Biochemist: The target is a YdhG-like domain-containing protein: MEQHIETYIKECPLEVQARLIEVHTLIEAIAKDATQCISWGMPTFKMGENLVHYAHNKHHLGLYPGSEAIVFFEDRLNDYKHSKGAIQFPYAKELPVQLIQDIVHYRVESVTANKKAR

The starting design is a 74-residue minibinder: NRRRRRRFRRRQRRVQREVRDARREAEAAGLQKAANALQRAYFHLQQVENEDDLEVIEDSINDLLEEVMEAAAQ

Predicted starting complex, target first:
Amino acid sequence: MEQHIETYIKECPLEVQARLIEVHTLIEAIAKDATQCISWGMPTFKMGENLVHYAHNKHHLGLYPGSEAIVFFEDRLNDYKHSKGAIQFPYAKELPVQLIQDIVHYRVESVTANKKAR
Amino acid sequence: NRRRRRRFRRRQRRVQREVRDARREAEAAGLQKAANALQRAYFHLQQVENEDDLEVIEDSINDLLEEVMEAAAQ
């Protein structure tokens, strides 16, 4: 885990730190070649371009996988509040591990394909 | 892509004004944590250079905007 992301998580409320570490670990395991940083005040994974951000919010974890991913996964997001660029995972609900993994896999494949097309 | 860049800058300026206004409302309501977060978002919006990052920042502040509007409605 990148040092600035570790600091970000430690500054969050103690009760949500485990959830943030869980999400970070899920993304890291899939995006093994991604660099990690803080971008726009949020933990960020990059593979030449921004792959995904996540952030603590008062009552939920926000995931920011890019608008293309949100469109692609729309049929699986009915239980979650979402916008054009963000998905909300309430702390009160169990984390949908497989859904998050599938979204990250899609983003890694999409970013990789765009690099080859260039 | 002069047209795309012009559209981006119009949206950027509009979102910046909305954030500034929300920050002022948050301050007036005594919501200093929300006001501080909106000020940071305003700073990020000044630095954004593409539509994808603008969308991320805009979506990340929707929760703050909802919080401010809920407090103001009470």
């Amino acid at each position: 885990m990148e040092q600035h992301i570790e600091t970000y998580i430690k500054e969050c409320p103690l009760e949500v730190q485990a959830r943030l570490i869980e999400v970070h670990t899920l993304i890291e395991a899939i995006a093994k070649d991604a660099t990690q940083c803080i971008s726009w005040g949020m933990p960020t994974f990059k593979m030449g371009e921004n792959l995904v951000h996540y952030a603590h919010n008062k009552h939920h974890l926000g995931l920011y996988p890019g608008s293309e991913a949100i469109v692609f996964f729309e049929d699986r997001l009915n239980d979650y509040k979402h916008s054009k660029g963000a998905i909300q995972f309430p702390y009160a609900k169990e984390l949908p591990v497989q859904l998050i993994q599938d979204i990250v896999h899609y983003r890694v494949e999409s970013v990789t394909a765009n690099k080859k097309a260039r | 892509n002069r047209r795309r860049r012009r559209r981006f800058r119009r949206r950027q300026r509009r979102v910046q004004r909305e954030v500034r206004d929300a920050r002022r409302e948050a301050e007036a309501a005594g919501l200093q944590k929300a006001a501080n977060a909106l000020q940071r978002a305003y700073f990020h919006l000044q630095q954004v250079e593409n539509e994808d990052d603008l969308e991320v920042i805009e979506d990340s502040i929707n929760d703050l905007l909802e919080e401010v509007m809920e407090a103001a409605a009470q």

How does it sit?

Structural biologist: All the structures and binding effects here come from computation, with no experiment behind them. The binder's H44, Q47, V48, D53 and I57 gather around W40, on a target loop. Its third helix lies across target strand residues M42, H53, H60 and Y64, and reaches the target loop from S83 to A86.

Biochemist: In that helix, E55 touches target K84, and S60 touches target M42 and Y64. Does the E55F/S60R mutant retain less affinity than the start?

Structural biologist: No, it is predicted to hold far more, and becomes the current lead. F55 rests against target S67 and K84, while R60 keeps serine's partners and hydrogen-bonds to target N57. Binder D52 and E70 also engage target S67 and K58, respectively. Larger side chains probably cover more surface, though neither change can be credited alone.

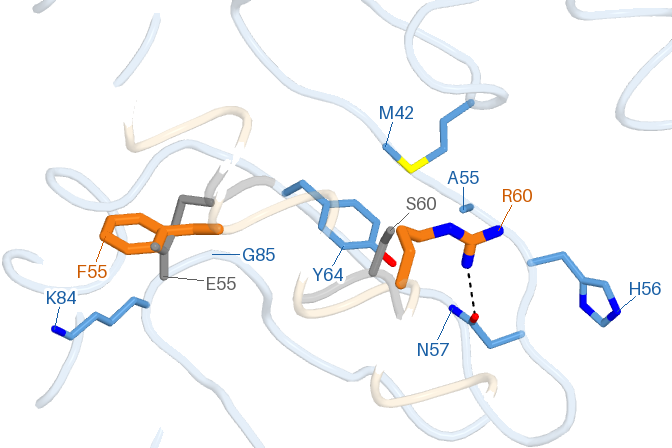
E55F/S60R near target M42, N57, Y64 and K84, with old side chains gray, new ones orange and target residues blue. In every panel, a dashed line is a polar contact in that particular model; the text goes by what most predictions agree on, which may be fewer bonds.

Biochemist: V48, in a binder loop, leans on target W40. Is V48W likely to make the binder stickier?

Structural biologist: No, it is expected to be far less sticky, and it has no reliable placement on the target. A second tryptophan may be too bulky here.

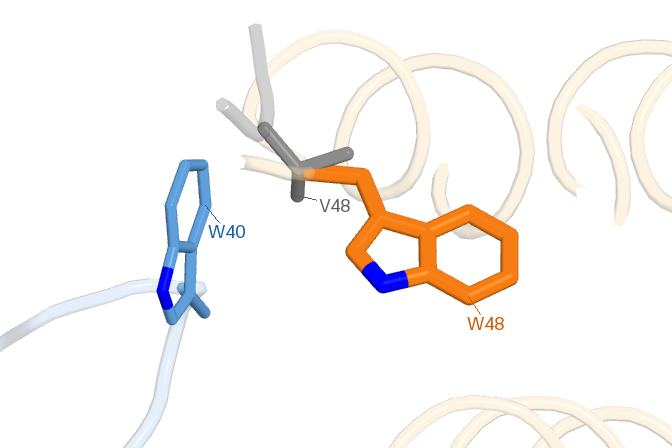
V48W overlaid on the current lead's pose, beside target W40.

Biochemist: F55 touches target S67 and K84, and V56 touches target M42 and Y64. Would F55D/V56P reinforce the interaction?

Structural biologist: No, the prediction is that it is badly undermined, leaving the bound arrangement uncertain. Proline probably disrupts the third helix, and aspartate takes away an aromatic surface.

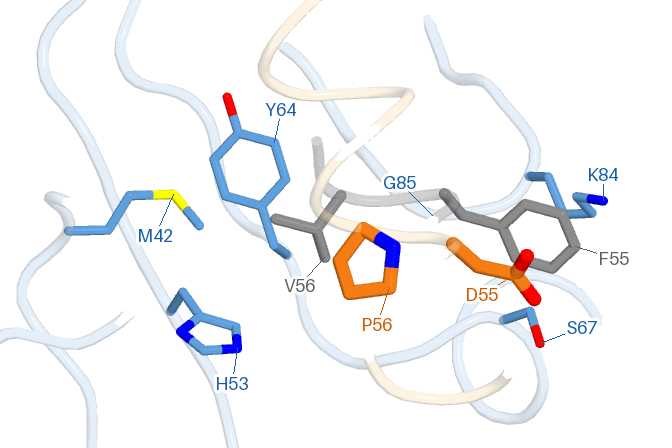
F55D/V56P with target M42, Y64, S67 and K84.

Biochemist: D63 contacts target N57 and hydrogen-bonds to target H60. Does changing it along with that valine, in V56K/D63Y, render the binder less effective?

Structural biologist: Yes, much less effective, as modelled. K56 hydrogen-bonds to target H53, and Y63 lies against target N57, H60 and Q88. Partly burying a charge and losing the aspartate's hydrogen bond may cost more than these contacts repay.

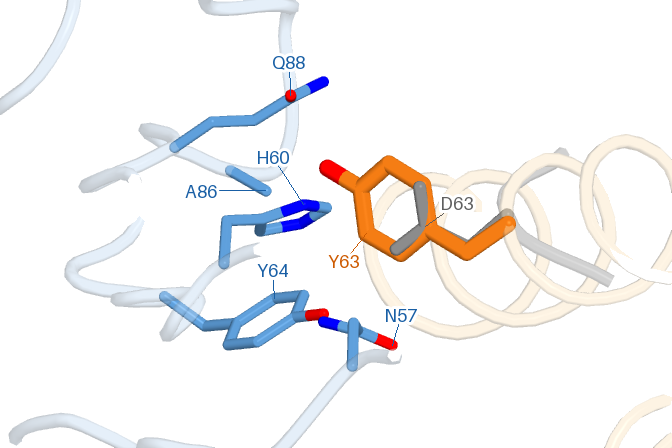
D63Y among target N57, H60 and Q88.

Biochemist: Q47, in the second helix, rests on target W40. D59 hydrogen-bonds to target S83 and touches target A86. Does Q47E/D59I raise, lower or preserve binding?

Structural biologist: It lowers predicted binding sharply. With no trustworthy pose, I can only suggest an unwelcome charge beside the tryptophan or crowding by the branched isoleucine.

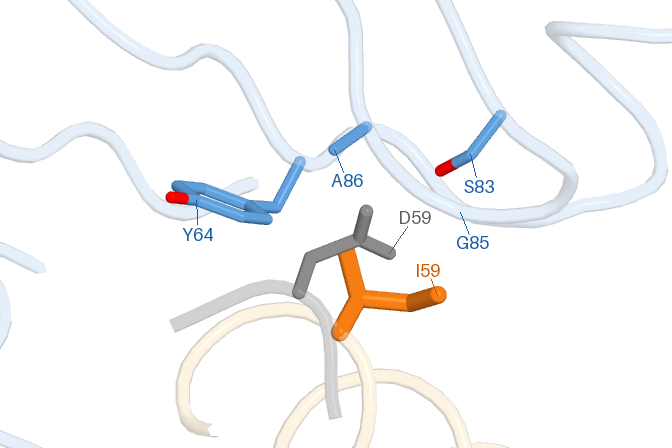
D59I beside target Y64, S83, G85 and A86.

Biochemist: H44 touches target W40, and D52 hydrogen-bonds to the side chain and backbone of target S67. Does H44I/D52E give up affinity?

Structural biologist: No, computed affinity is about the same, so the current lead stays. I44 still meets the tryptophan and E52 makes both hydrogen bonds, so each seems to do its predecessor's job.

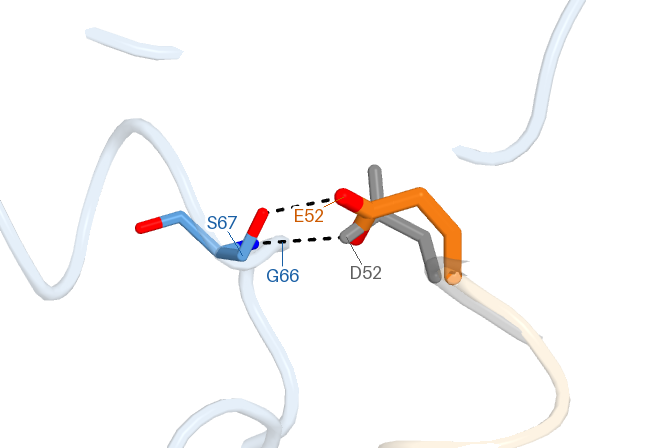
D52E next to target G66 and S67.

Biochemist: Would D59A, removing the side chain that bonds to target S83, make the binder stickier?

Structural biologist: Yes, it is predicted to be stickier, and becomes the current lead. A59 only grazes target Y64, S83 and A86. Alanine favors a helix and needs little room, and the aspartate's hydrogen bond may not have covered the cost of stripping water from its charge.

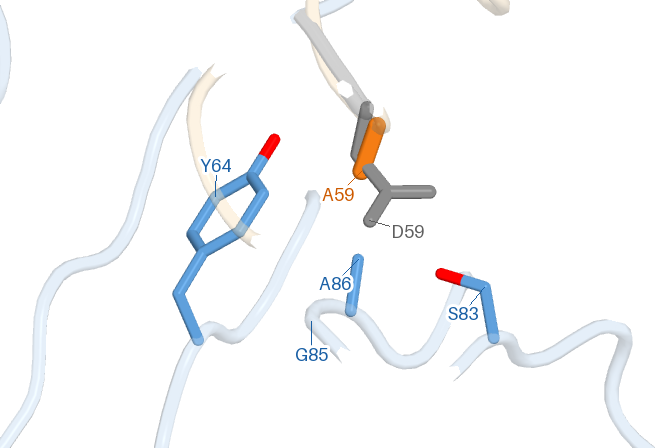
D59A with target Y64, S83 and A86.

Biochemist: D53 both hydrogen-bonds to target W40 and rests against it. Is the interaction reinforced by D53W?

Structural biologist: No, the modelled interaction is greatly weakened. W53 touches target W40 and H53, but its hydrogen bond is gone, as is binder D52's bond to the backbone of target S67. Bulk seems a poor substitute for a small polar partner.

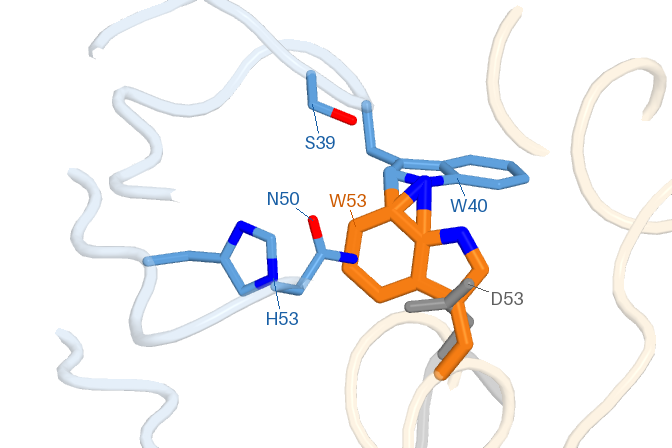
D53W among target S39, W40, N50 and H53.

Biochemist: F55A removes the ring lying against target S67 and K84. Is the binder less effective?

Structural biologist: Yes, it is expected to bind less well. A55 reaches only the lysine, and hydrogen bonds to target W40 and the S67 backbone disappear. The ring may both supply contact and steady its neighbors.

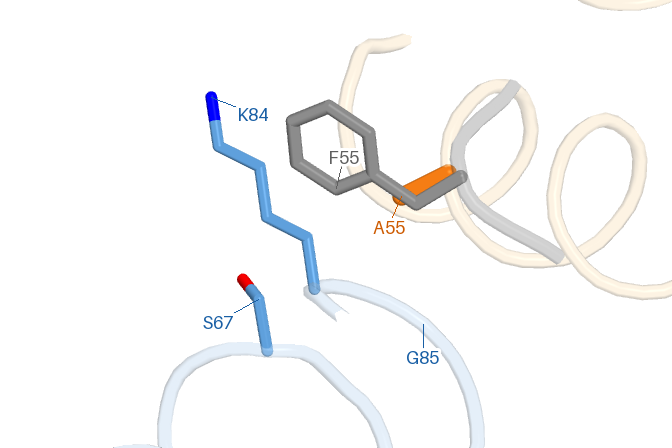
F55A near target S67, K84 and G85.

Biochemist: R11, in the first helix, sits near the similarly charged target K84. R60 contacts target M42, N57 and Y64. Which way does R11V/R60I move binding?

Structural biologist: Predicted binding is roughly preserved, and the current lead is kept. V11 has no lasting contact, and I60 touches only target M42. Relief from repulsion might offset the lost contacts, or neither change may matter much.

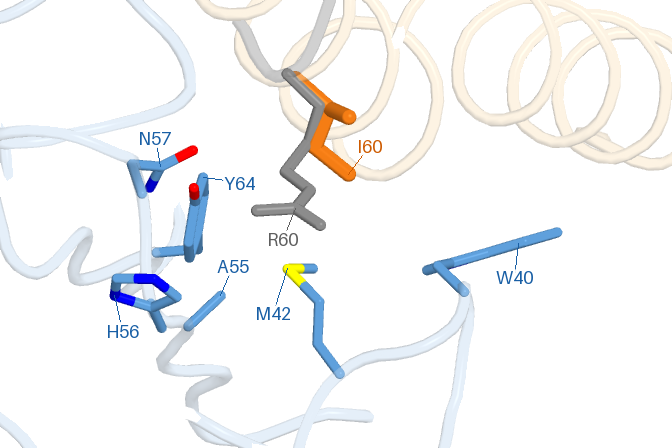
R60I with target M42, N57 and Y64.

Biochemist: In the current lead, with A59, V56 touches target H53 and Y64, and F55 still meets target S67 and K84. Does F55D/V56P retain less affinity in this setting?

Structural biologist: Yes, far less is predicted. D55 makes no stable contact, P56 keeps only target H53, and the hydrogen bonds from binder D52 and D53 vanish. That would fit a distorted stretch of helix, compounded by the missing ring.

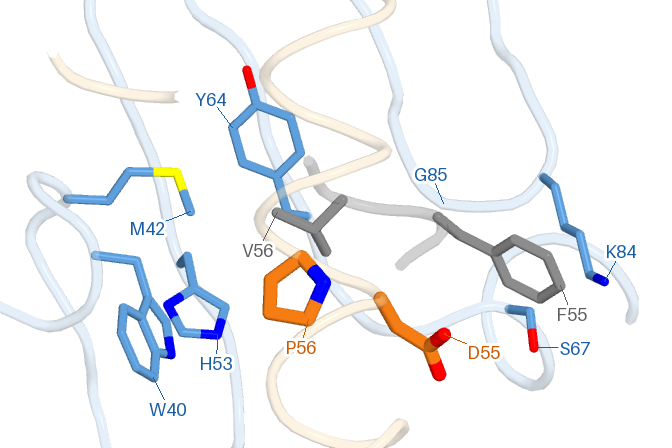
F55D/V56P near target H53, Y64, S67 and K84.

Biochemist: R11 is near target K84, and A59 skims target Y64, S83 and A86. Is R11Y/A59T likely to be stickier?

Structural biologist: No, much less sticky, by the prediction. Y11 finds no steady partner, while T59 presses on target Y64 and A86 and hydrogen-bonds to target S83. Those contacts don't explain the loss, but threonine branches close to the backbone and may fit poorly in this helix.

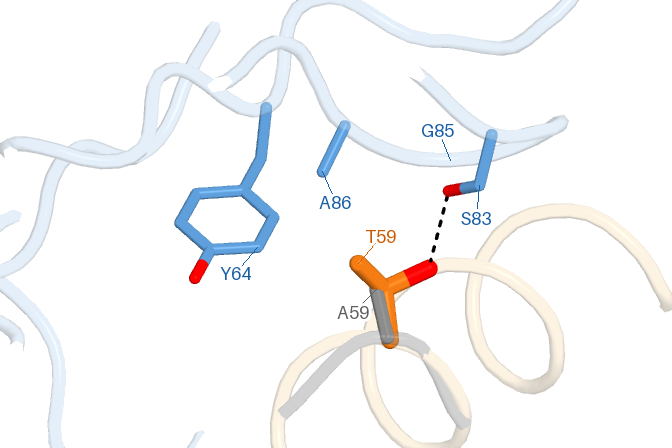
A59T beside target Y64, S83 and A86.

Biochemist: Q47 leans on target W40, and D52 holds target S67. Does Q47A/D52A strengthen the interaction?

Structural biologist: No, it is computed to weaken. A47 still touches the tryptophan, but A52 lets go of the target, and binder D53 loses its hydrogen bond to target W40. The missing polar contacts are a plausible cause, though the changes aren't separated.

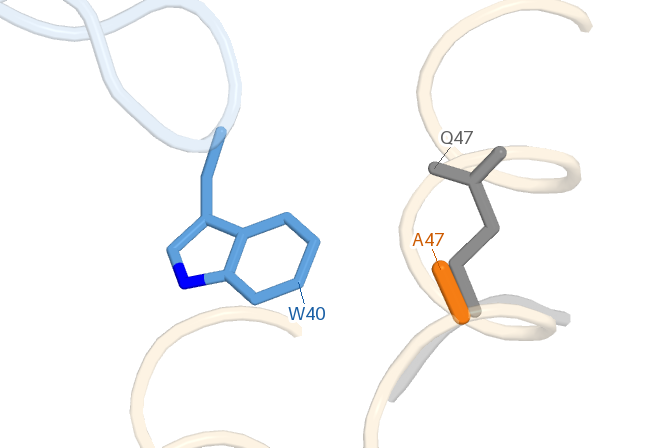
Q47A beside target W40.

Biochemist: E67 lies against target K58 and bonds to its backbone. Does Q47W/E67W, which also replaces the glutamine at target W40, make a less effective binder?

Structural biologist: Yes, modelled binding is far poorer. W47 loses touch with the target, while W67 spreads over target H56, N57 and K58 without the backbone bond. Two large rings may shift the binder's seating.

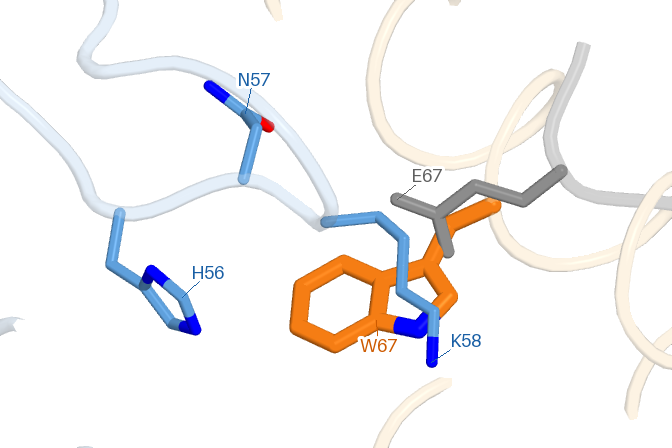
E67W along target H56, N57 and K58.

Biochemist: D52 bonds to target S67, and V56 nestles against target H53 and Y64. Does D52M/V56E raise binding, lower it or leave it alone?

Structural biologist: It lowers expected binding steeply. M52 trades its bonds for contact with target E68, and E56 hydrogen-bonds to target H53 and the G66 backbone. As with lysine, new bonds may not compensate for putting a charge in valine's place.

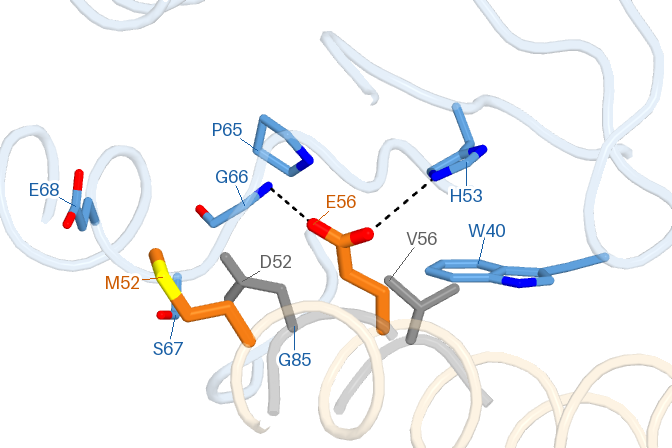
D52M/V56E among target H53, G66, S67 and E68.

Biochemist: At those same two sites, does D52E/V56S hold less affinity than the current lead?

Structural biologist: Yes, its predicted affinity is much lower. E52 keeps both bonds to target S67, but S56 only brushes target M42, H53, Y64 and G85. Since D52E is tolerated alongside H44I, the loss of valine's nonpolar bulk is the likelier cause.

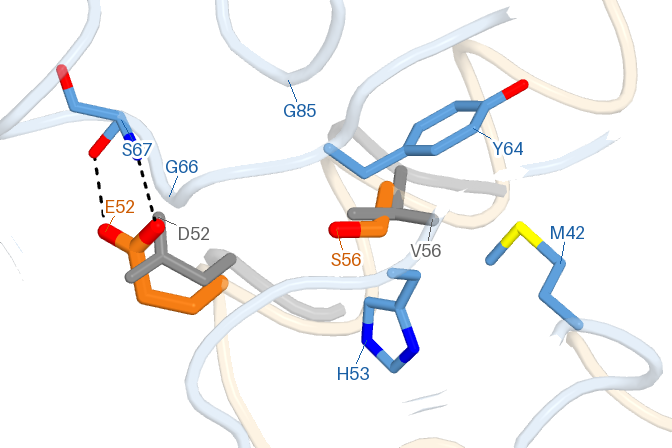
D52E/V56S with target M42, H53, Y64 and S67.

Biochemist: I57 rests on target W40. Would D52R/I57Y, which also reverses the charge facing target S67, reinforce the interaction?

Structural biologist: No, it is predicted to suffer severely. R52 leaves the serine for salt bridges with target E49 and E68, but comes near the positive target R107. Y57 still touches target W40, while binder Q47 loses that contact. Repulsion, lost hydrogen bonds or crowding at the tryptophan could each contribute.

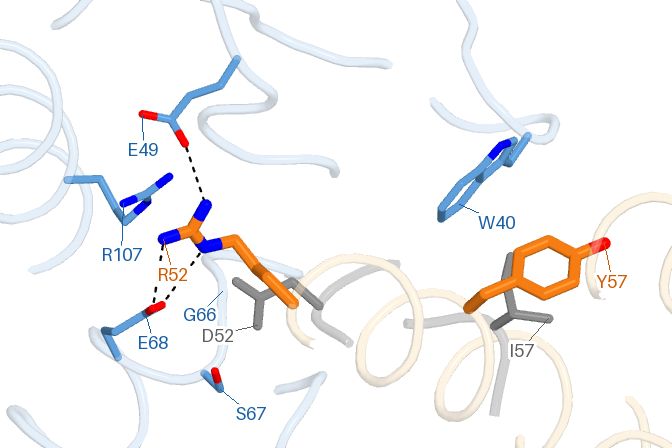
D52R/I57Y near target W40, E49, E68 and R107.

Biochemist: A59 makes only glancing contact with target Y64, S83 and A86. Does A59V leave the binder less effective?

Structural biologist: Yes, computed binding falls a long way, although V59 sits more firmly on target Y64, G85 and A86. Here the change stands alone, and it echoes the isoleucine and threonine mutants. Branching next to the backbone probably crowds this spot or strains the helix.

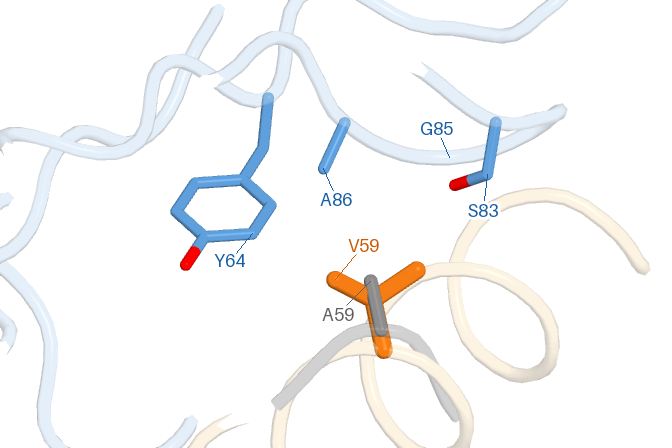
A59V beside target Y64, G85 and A86.

Biochemist: D52 has its two bonds to target S67, while D63 touches target N57 and hydrogen-bonds to target H60 and Q88. Does D52E/D63N raise, lower or preserve binding?

Structural biologist: It raises predicted binding, and this mutant becomes the current lead. E52 keeps both bonds, and N63 hydrogen-bonds to target N57, H60 and Q88. An amide can donate as well as accept, which may suit that polar cluster. The earlier tolerance of D52E points toward D63N, but no mutant isolates it.

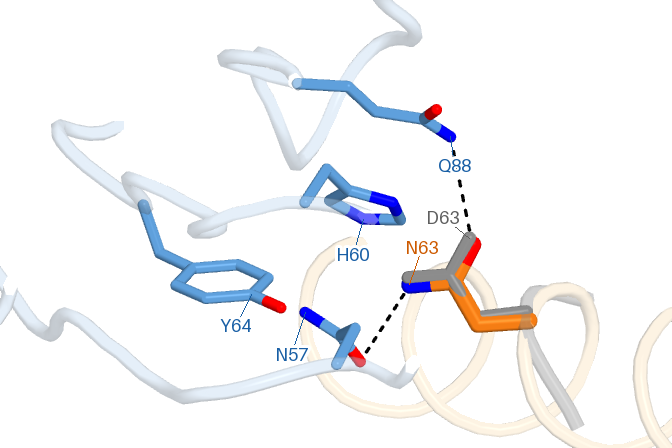
D63N among target N57, H60, Y64 and Q88.

Biochemist: Which design is best overall?

Structural biologist: That one, carrying D52E/E55F/D59A/S60R/D63N. It is predicted to bind far better than the start, with a confidently modelled interface. Its sequence is: NRRRRRRFRRRQRRVQREVRDARREAEAAGLQKAANALQRAYFHLQQVENEEDLFVIEARINNLLEEVMEAAAQ

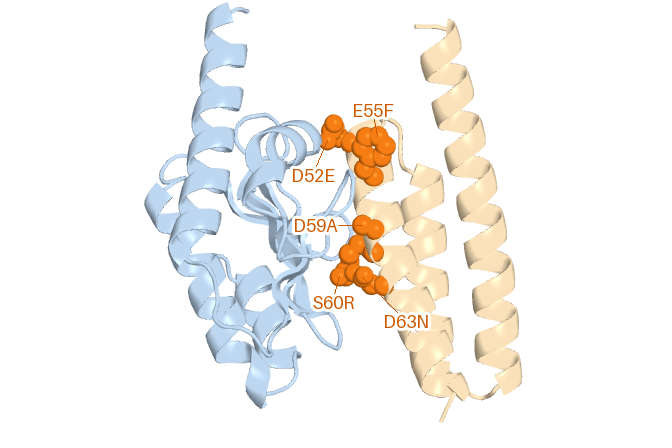
The whole complex, with the target pale blue, the binder pale orange and side chains that differ from the start as orange spheres.

Biochemist: So what does this target want from a binder?

Structural biologist: The predictions favor a closely seated third helix and a snug rim around target W40. That rim uses binder V48, I57, Q47 and a hydrogen-bonding D53, with histidine or isoleucine at 44. Along the helix, they favor an acid at 52 for target S67, an aromatic ring at 55, nonpolar valine at 56 for target H53 and Y64, and a small alanine at 59. Arginine suits 60, though isoleucine is tolerated alongside R11V. Asparagine at 63 serves the polar cluster, and binder E67 and E70 hold target K58.

They disfavor tryptophan at binder positions 48 and 53 and branched side chains at 59. Judging from paired changes, they also disfavor proline, serine or a charge at 56, and loss of the acid at 52. Several mutants gain contacts yet lose predicted affinity, so a side chain's fit appears to matter more than how much it touches.